The starting design is a 76-residue helical minibinder directed at a PadR family transcriptional regulator from a Gemmatimonadota bacterium.

Target sequence: MADAYHIGEFEQLVLLASLRLEETAYGIEIRRVLQEEGQRSVSRGALYKTLDRLCDKHMLEWEVSDSTPERGGLPRRRFRVTPDGVTALRRSKQTLARLWDGLEEVLG

Starting binder: SDRREKERYLNELLDELDAYEEEAEKNGFPTDILQDGFAITRARIRDPRVTGAEARAILDDFLRKAEAIAERIRAQ

In silico complex, binder last:
Amino acid sequence: MADAYHIGEFEQLVLLASLRLEETAYGIEIRRVLQEEGQRSVSRGALYKTLDRLCDKHMLEWEVSDSTPERGGLPRRRFRVTPDGVTALRRSKQTLARLWDGLEEVLG
Amino acid sequence: SDRREKERYLNELLDELDAYEEEAEKNGFPTDILQDGFAITRARIRDPRVTGAEARAILDDFLRKAEAIAERIRAQ
Repeated sequence: MADAYHIGEFEQLVLLASLRLEETAYGIEIRRVLQEEGQRSVSRGALYKTLDRLCDKHMLEWEVSDSTPERGGLPRRRFRVTPDGVTALRRSKQTLARLWDGLEEVLG
Repeated sequence: SDRREKERYLNELLDELDAYEEEAEKNGFPTDILQDGFAITRARIRDPRVTGAEARAILDDFLRKAEAIAERIRAQ
């Protein structure tokens, strides 16, 4: 409530992956990007809960996309980062930049 | 009132969907396909322009397709 733009680390990663994918931000593609760029396993359960939470926070939204035959006639969601989601990312980056400043001797 | 009666009926439909989802998760049910399906169906039922009869049809169609997918997976 007090910080409407607060996002956790994994939420930041999910928003960034969604931005990178642009028009192809399907859940399966978001997971793939996170695993490839983050070089670690990403649970489907954790991802879909995070996607839903970001939508509840109005930082992410989705629209219905066409089905494919392997989906049994069921459509899929294509995600998009909202202006509020972009703002949350910018604020997080700015906060980290302020706290990183002057630590180059230790952190590089 | 008619608004409250419709709201109660829609909540019953959403409860039915939630029960199916819970049972599907307990049984190790898949997949990106069904997780999107639950979210999309929930949103369609909640559309204020949708009548109770339309919401019933939306739910029944999803459950039929979801069960067909589940049967294919169990047969593998």

The structures and binding effects described here may be plausible, but all are computed rather than measured.

Binder helix 2 supplies most of the interface. Its Asp32 forms a salt bridge with target Arg44 and a hydrogen bond with target Tyr48, while Asp36 pairs with target Arg71 and Arg77. Further along, Ile40 lies against target Trp62, Val64, Pro75, Arg76 and Arg77. From helix 3, Phe62, Lys65 and Ile69 gather around Leu74 in a target loop.

Each candidate is built on, and compared with, the best design so far, called the parent.

## Candidate 1: Ala39Asp

Ala39Asp, in helix 2, is predicted to diminish binding. The alanine rests against target Arg77, and aspartate adds a salt bridge to it. However, the new charge sits near target Asp52, and binder Asp36 loses its bridge to target Arg71. Repulsion may outweigh the new pairing.

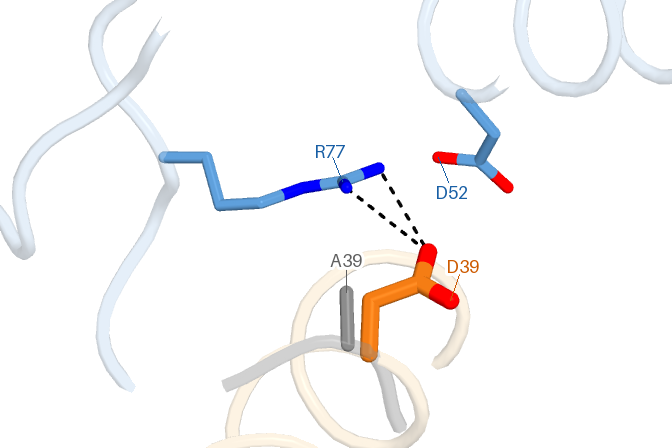
Ala39Asp beside target Asp52 and Arg77, with the old side chain gray, the new one orange and target residues blue. These views use one predicted model apiece and draw its polar contacts as dashes; the description keeps to bonds found in a majority of the models.

## Candidate 2: Ile33Val/Ile40Thr

Ile33Val/Ile40Thr is level with the parent by the score. In helix 2, Val33 preserves the contacts with target Arg71 and Leu74. Thr40 still meets target Trp62, Pro75 and Arg77, though no longer Val64 or Arg76. Smaller branched side chains seem adequate, but the parent stays.

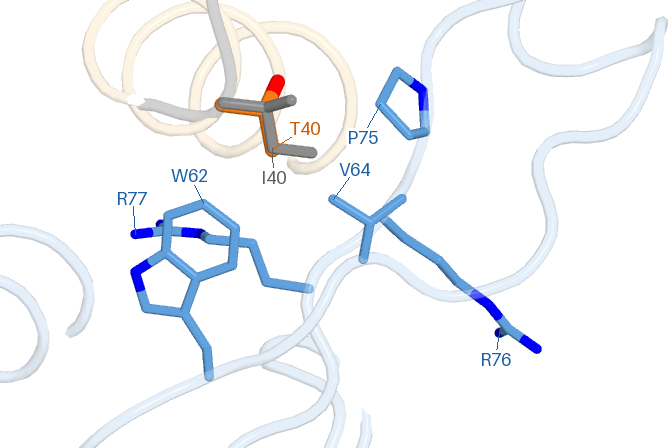
Ile40Thr among target Trp62, Val64, Pro75, Arg76 and Arg77.

## Candidate 3: Ala39Gly/Phe62Asp

The calculation strongly disfavors Ala39Gly/Phe62Asp. Gly39 hardly reaches target Arg77, and Asp62 puts a charge against the nonpolar target Leu74. Binder Asp36 also loses its bridge to target Arg71 and some of its hold on Arg77. A more flexible helix and poorer hydrophobic packing could both contribute.

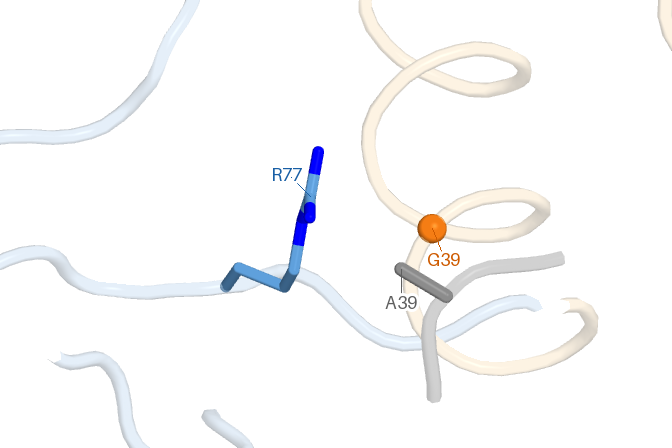
Ala39Gly next to target Arg77.

## Candidate 4: Ile33Leu/Gln35Ala

Ile33Leu/Gln35Ala leaves predicted binding essentially unchanged. Leu33 only grazes target Arg71 and Leu74, while Ala35 touches target Tyr48 as the glutamine does. Binder Asp36 again loses its bridge to target Arg71, so that loss need not be costly. Neither mutation is kept.

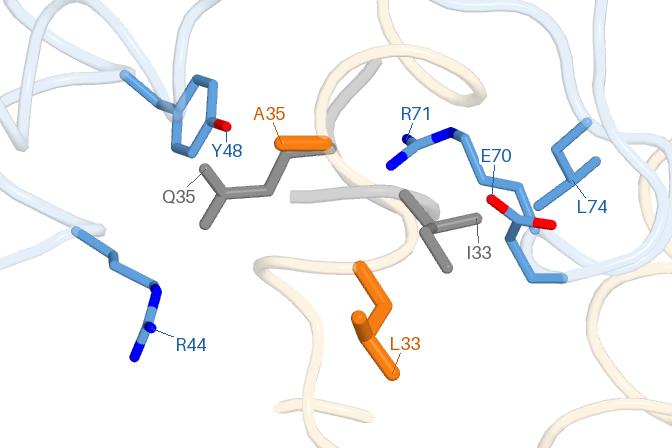
Ile33Leu/Gln35Ala with target Arg44, Tyr48, Glu70, Arg71 and Leu74.

## Candidate 5: Ala39Leu

Ala39Leu is inferior by the score. Leucine reaches target Trp62 as well as Arg77, but binder Ala43 loses touch with that tryptophan and Asp36 with its salt-bridge partner, target Arg71. As with aspartate, a side chain larger than alanine may disturb how helix 2 sits.

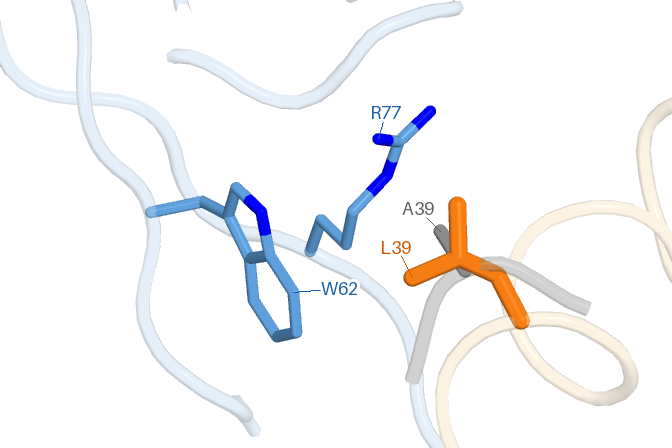
Ala39Leu near target Trp62 and Arg77.

## Candidate 6: Phe29Glu

Phe29Glu is predicted to stabilize the complex. The phenylalanine, in the loop before helix 2, has no lasting contact with the target. Glutamate lies against target Arg44 and hydrogen-bonds to the backbone of Arg44 and Gly45. These residues begin a helix, where exposed backbone NH groups probably welcome a carboxylate. This candidate becomes the parent.

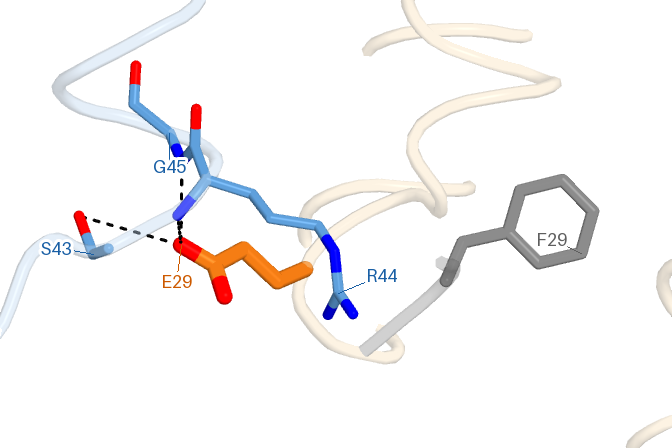
Phe29Glu at target Ser43, Arg44 and Gly45, with the old binder superimposed on the new pose.

## Candidate 7: Glu29Gln/Asp36Met

Glu29Gln/Asp36Met is predicted to diminish binding sharply. No reliable pose emerges, so the new contacts are unknown. The mutations remove acids that face target Arg44, Arg71 and Arg77, suggesting that charge complementarity matters, though their effects cannot be separated.

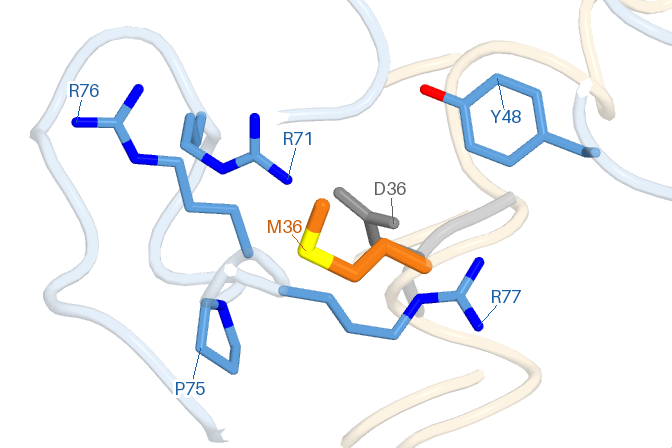
Asp36Met with target Tyr48, Arg71, Pro75, Arg76 and Arg77, the variant overlaid on the parent's pose.

## Candidate 8: Phe62Trp

Phe62Trp, in helix 3, is disfavored by the calculation. Despite its size, tryptophan makes less contact with target Leu74 than phenylalanine does, and binder Asp36 loses a hydrogen bond to the backbone of target Arg77. The larger ring may fit this space poorly.

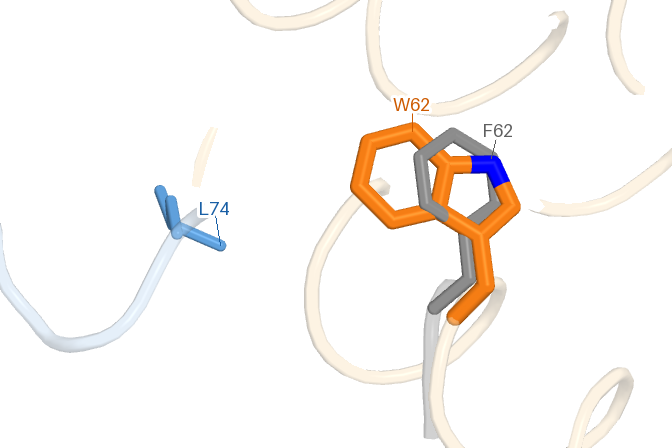
Phe62Trp beside target Leu74.

## Candidate 9: Asn27Asp/Gln35Tyr

Asn27Asp/Gln35Tyr is predicted to boost binding. Where Gln35 touches only target Tyr48, tyrosine spreads across target Arg44, Gly45 and Tyr48. Position 27, in helix 1, has no persistent target contact either way. The broad ring is the likelier cause, although the added charge could help. Both mutations pass into the new parent.

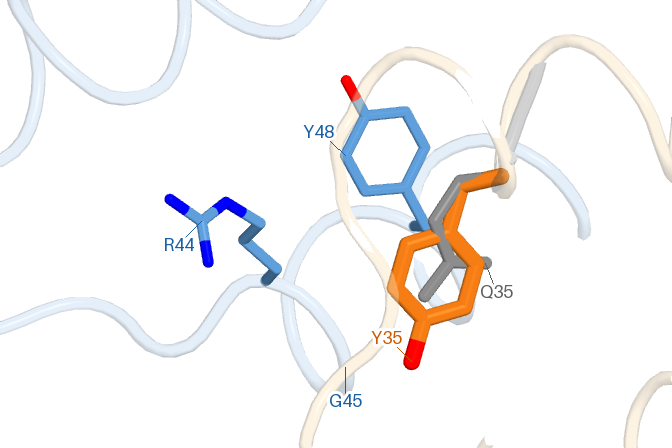
Gln35Tyr against target Arg44, Gly45 and Tyr48.

## Candidate 10: Pro30Phe/Tyr35Gln

By the score, Pro30Phe/Tyr35Gln is far inferior. The loop proline merely brushes target Arg44, and phenylalanine finds no stable partner. Gln35 retains only target Tyr48, and binder Glu29 loses its hold on target Arg44 and Gly45. Besides the lost ring, removing proline may loosen the loop that positions Glu29.

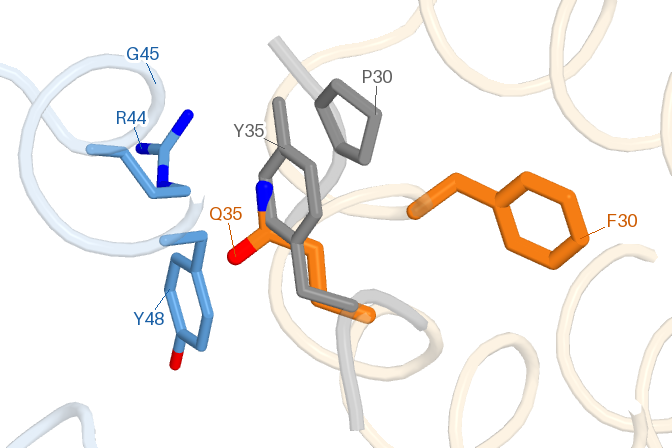
Pro30Phe/Tyr35Gln near target Arg44, Gly45 and Tyr48.

## Candidate 11: Ala43Arg/Lys65Tyr

The calculation shows no clear preference between Ala43Arg/Lys65Tyr and the parent, which is retained. Arg43, in helix 2, adds a hydrogen bond to the backbone of target Trp62. Tyr65 meets target Leu74 as the lysine does, but binder Phe62 and Ile69 lose that contact. Gains and losses may cancel.

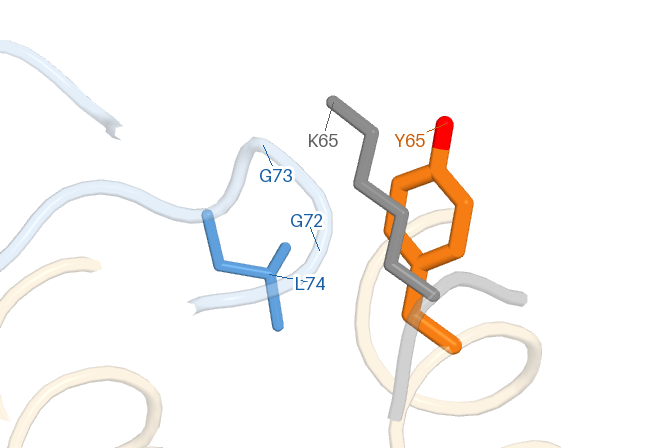
Lys65Tyr alongside target Gly72, Gly73 and Leu74.

## Candidate 12: Glu29Gly/Tyr35Asp

Glu29Gly/Tyr35Asp is predicted to destabilize the complex severely. Glycine gives up the hydrogen bonds to the target backbone. Asp35 gains a salt bridge with target Arg44 but leaves Gly45 uncovered, and binder Asp32 loses its bonds to target Arg44 and Tyr48. The new bridge apparently cannot repay these losses.

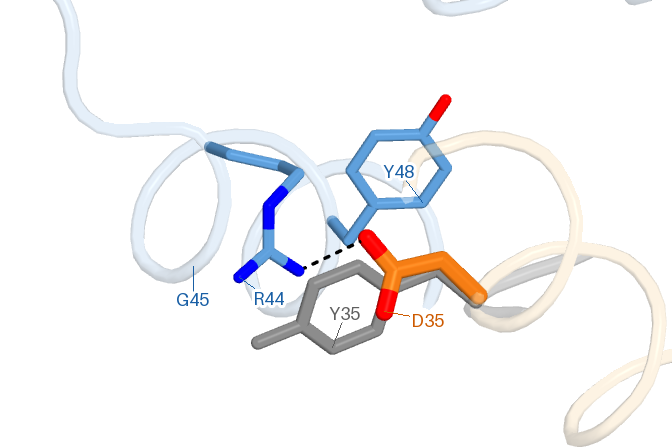
Tyr35Asp facing target Arg44, Gly45 and Tyr48.

## Candidate 13: Ala43Thr

With Ala43Thr, predicted binding stays about the same. Threonine rests on target Trp62 just as alanine does and finds no further partner, so the parent stands.

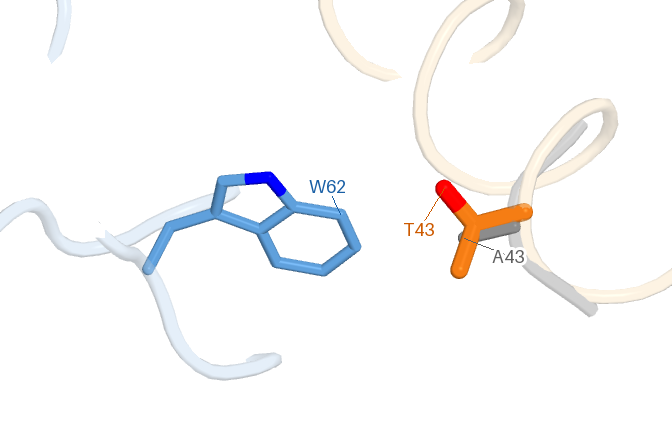
Ala43Thr beside target Trp62.

## Candidate 14: Tyr35Met/Ile40Asp

Tyr35Met/Ile40Asp is heavily disfavored by the calculation. Met35 keeps only target Tyr48. Asp40 holds on to target Pro75 but lets go of Trp62, Val64, Arg76 and Arg77. Both patches shrink, and a carboxylate probably suits the largely nonpolar site at position 40 less than isoleucine or threonine does.

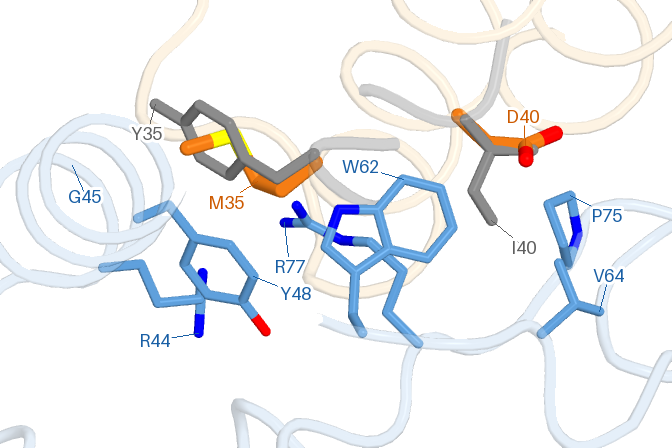
Tyr35Met/Ile40Asp with target Arg44, Gly45, Tyr48, Trp62, Val64, Pro75 and Arg77.

## Candidate 15: Glu29Tyr/Tyr35Phe

A large drop in binding is predicted for Glu29Tyr/Tyr35Phe. Phe35 preserves the packing on target Arg44, Gly45 and Tyr48, whereas Tyr29, like the original phenylalanine, fails to engage the target. That points to the lost glutamate, though a role for the Tyr35 hydroxyl is not excluded.

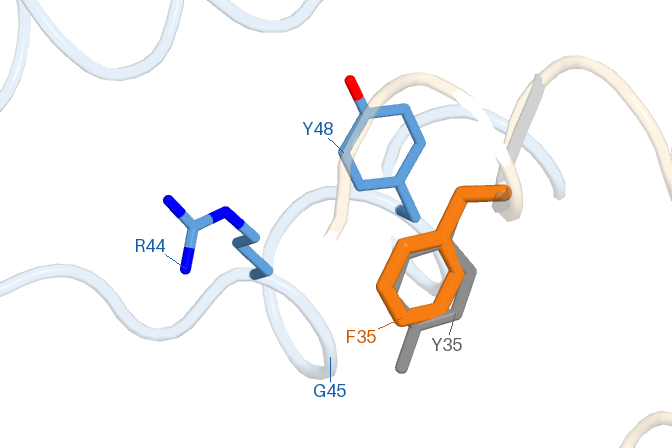
Tyr35Phe against target Arg44, Gly45 and Tyr48.

## Candidate 16: Leu34Trp

Leu34Trp, in helix 2, is predicted to destabilize the complex. Leucine only skims target Leu74, and tryptophan makes no sustained target contact. Binder Tyr35 loses its contact with target Gly45, so the added bulk may act indirectly by shifting its neighbor.

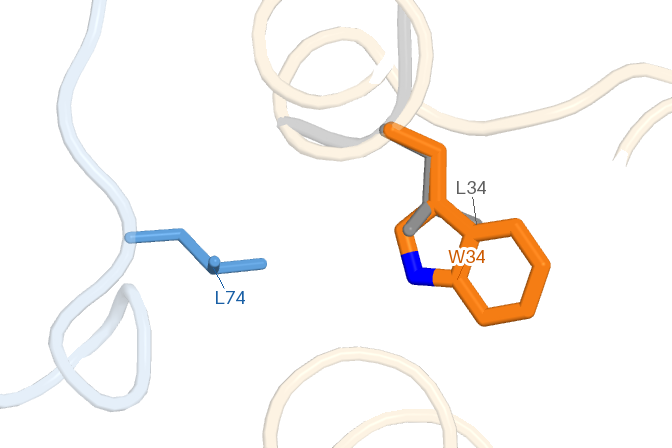
Leu34Trp and target Leu74.

## Candidate 17: Ala43Val

Ala43Val is neither superior nor inferior by the score. Valine keeps alanine's contact with target Trp62, and its extra nonpolar surface seems to add nothing. It is not carried forward.

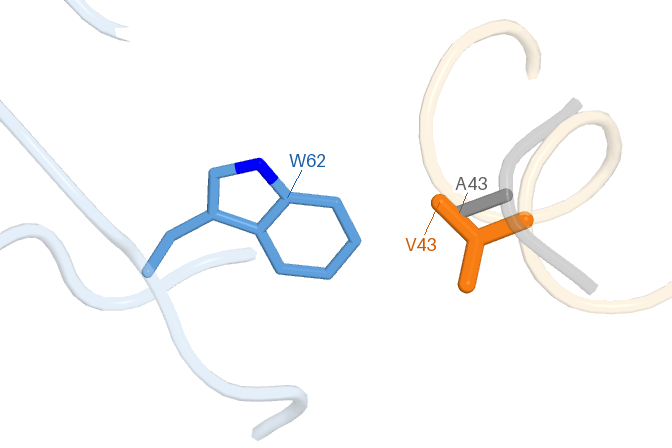
Ala43Val next to target Trp62.

## Candidate 18: Asp32Val/Lys65Arg

The calculation disfavors Asp32Val/Lys65Arg. Val32 fits against target Ile28, Arg44 and Tyr48, but cannot make aspartate's salt bridge or hydrogen bond. New hydrogen bonds join binder Arg65 to the backbone of target Gly72, and binder Glu29 to target Ser43. They appear insufficient to offset the missing acid.

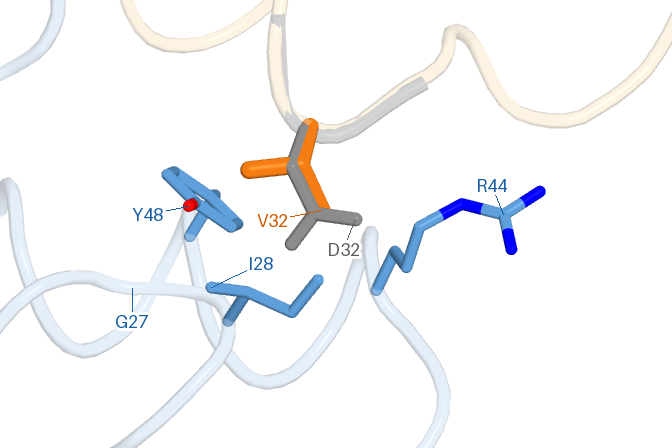
Asp32Val among target Gly27, Ile28, Arg44 and Tyr48.

## Candidate 19: Asp32Asn/Ala66Gln

Asp32Asn/Ala66Gln is much inferior by the score. Asn32 keeps the hydrogen bond to target Tyr48 but not the salt bridge to target Arg44. In helix 3, Gln66 loses alanine's marginal contact with target Leu74. The missing charge is a plausible cause, but the contacts do not explain why this pair fares worse than the one containing Val32.

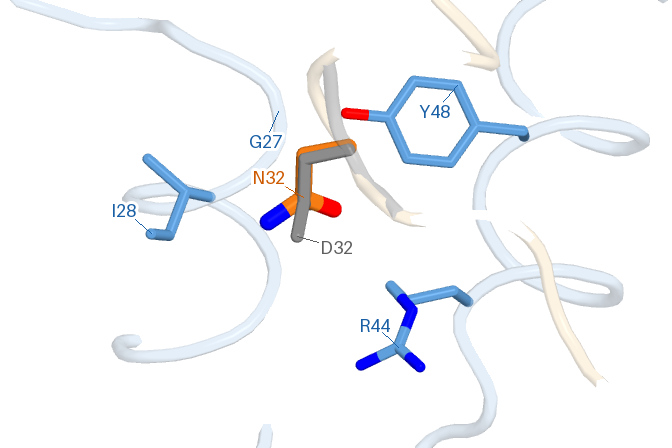
Asp32Asn with target Gly27, Ile28, Arg44 and Tyr48.

## The final design

The best design is candidate 9, which carries Asn27Asp/Phe29Glu/Gln35Tyr. It is far superior to the start by the score, and its interface is predicted with confidence.

Final binder: SDRREKERYLNELLDELDAYEEEAEKDGEPTDILYDGFAITRARIRDPRVTGAEARAILDDFLRKAEAIAERIRAQ

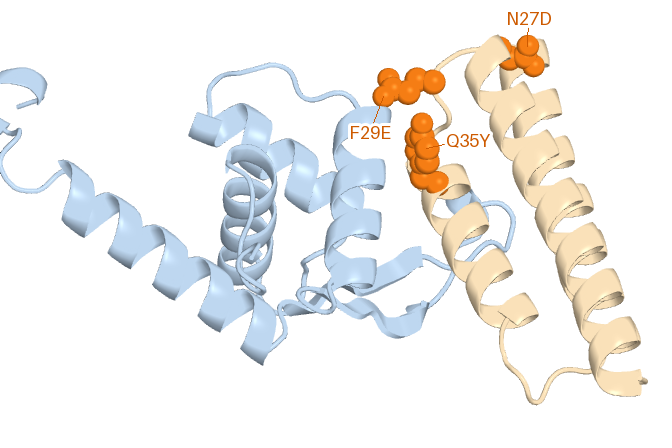
The final complex, with the target pale blue, the binder pale orange and side chains that differ from the start as orange spheres.

## What the target wants

The predictions favor acidic side chains along this arginine-rich surface, each with a specific partner. Binder Glu29 meets the backbone of target Arg44 and Gly45, Asp32 bonds to target Arg44 and Tyr48, and Asp36 pairs with target Arg71 and Arg77. Only Glu29 is supported by a single mutation. The evidence for the other two comes from pairs.

The calculation also favors well-fitted packing: an aromatic ring at binder position 35 across target Arg44, Gly45 and Tyr48, an uncharged branched residue at 40 against target Trp62 and Pro75, and phenylalanine at 62 beside target Leu74. Alanine is the best residue tried at 39, while positions 33, 43 and 65 appear more tolerant.

The predictions argue against neutralizing the interface acids, enlarging positions 34, 39 or 62, and placing aspartate at 35, 39, 40 or 62. Pro30 is probably best kept as well. An extra salt bridge or hydrogen bond is not expected to help when it comes at the expense of the contacts around it.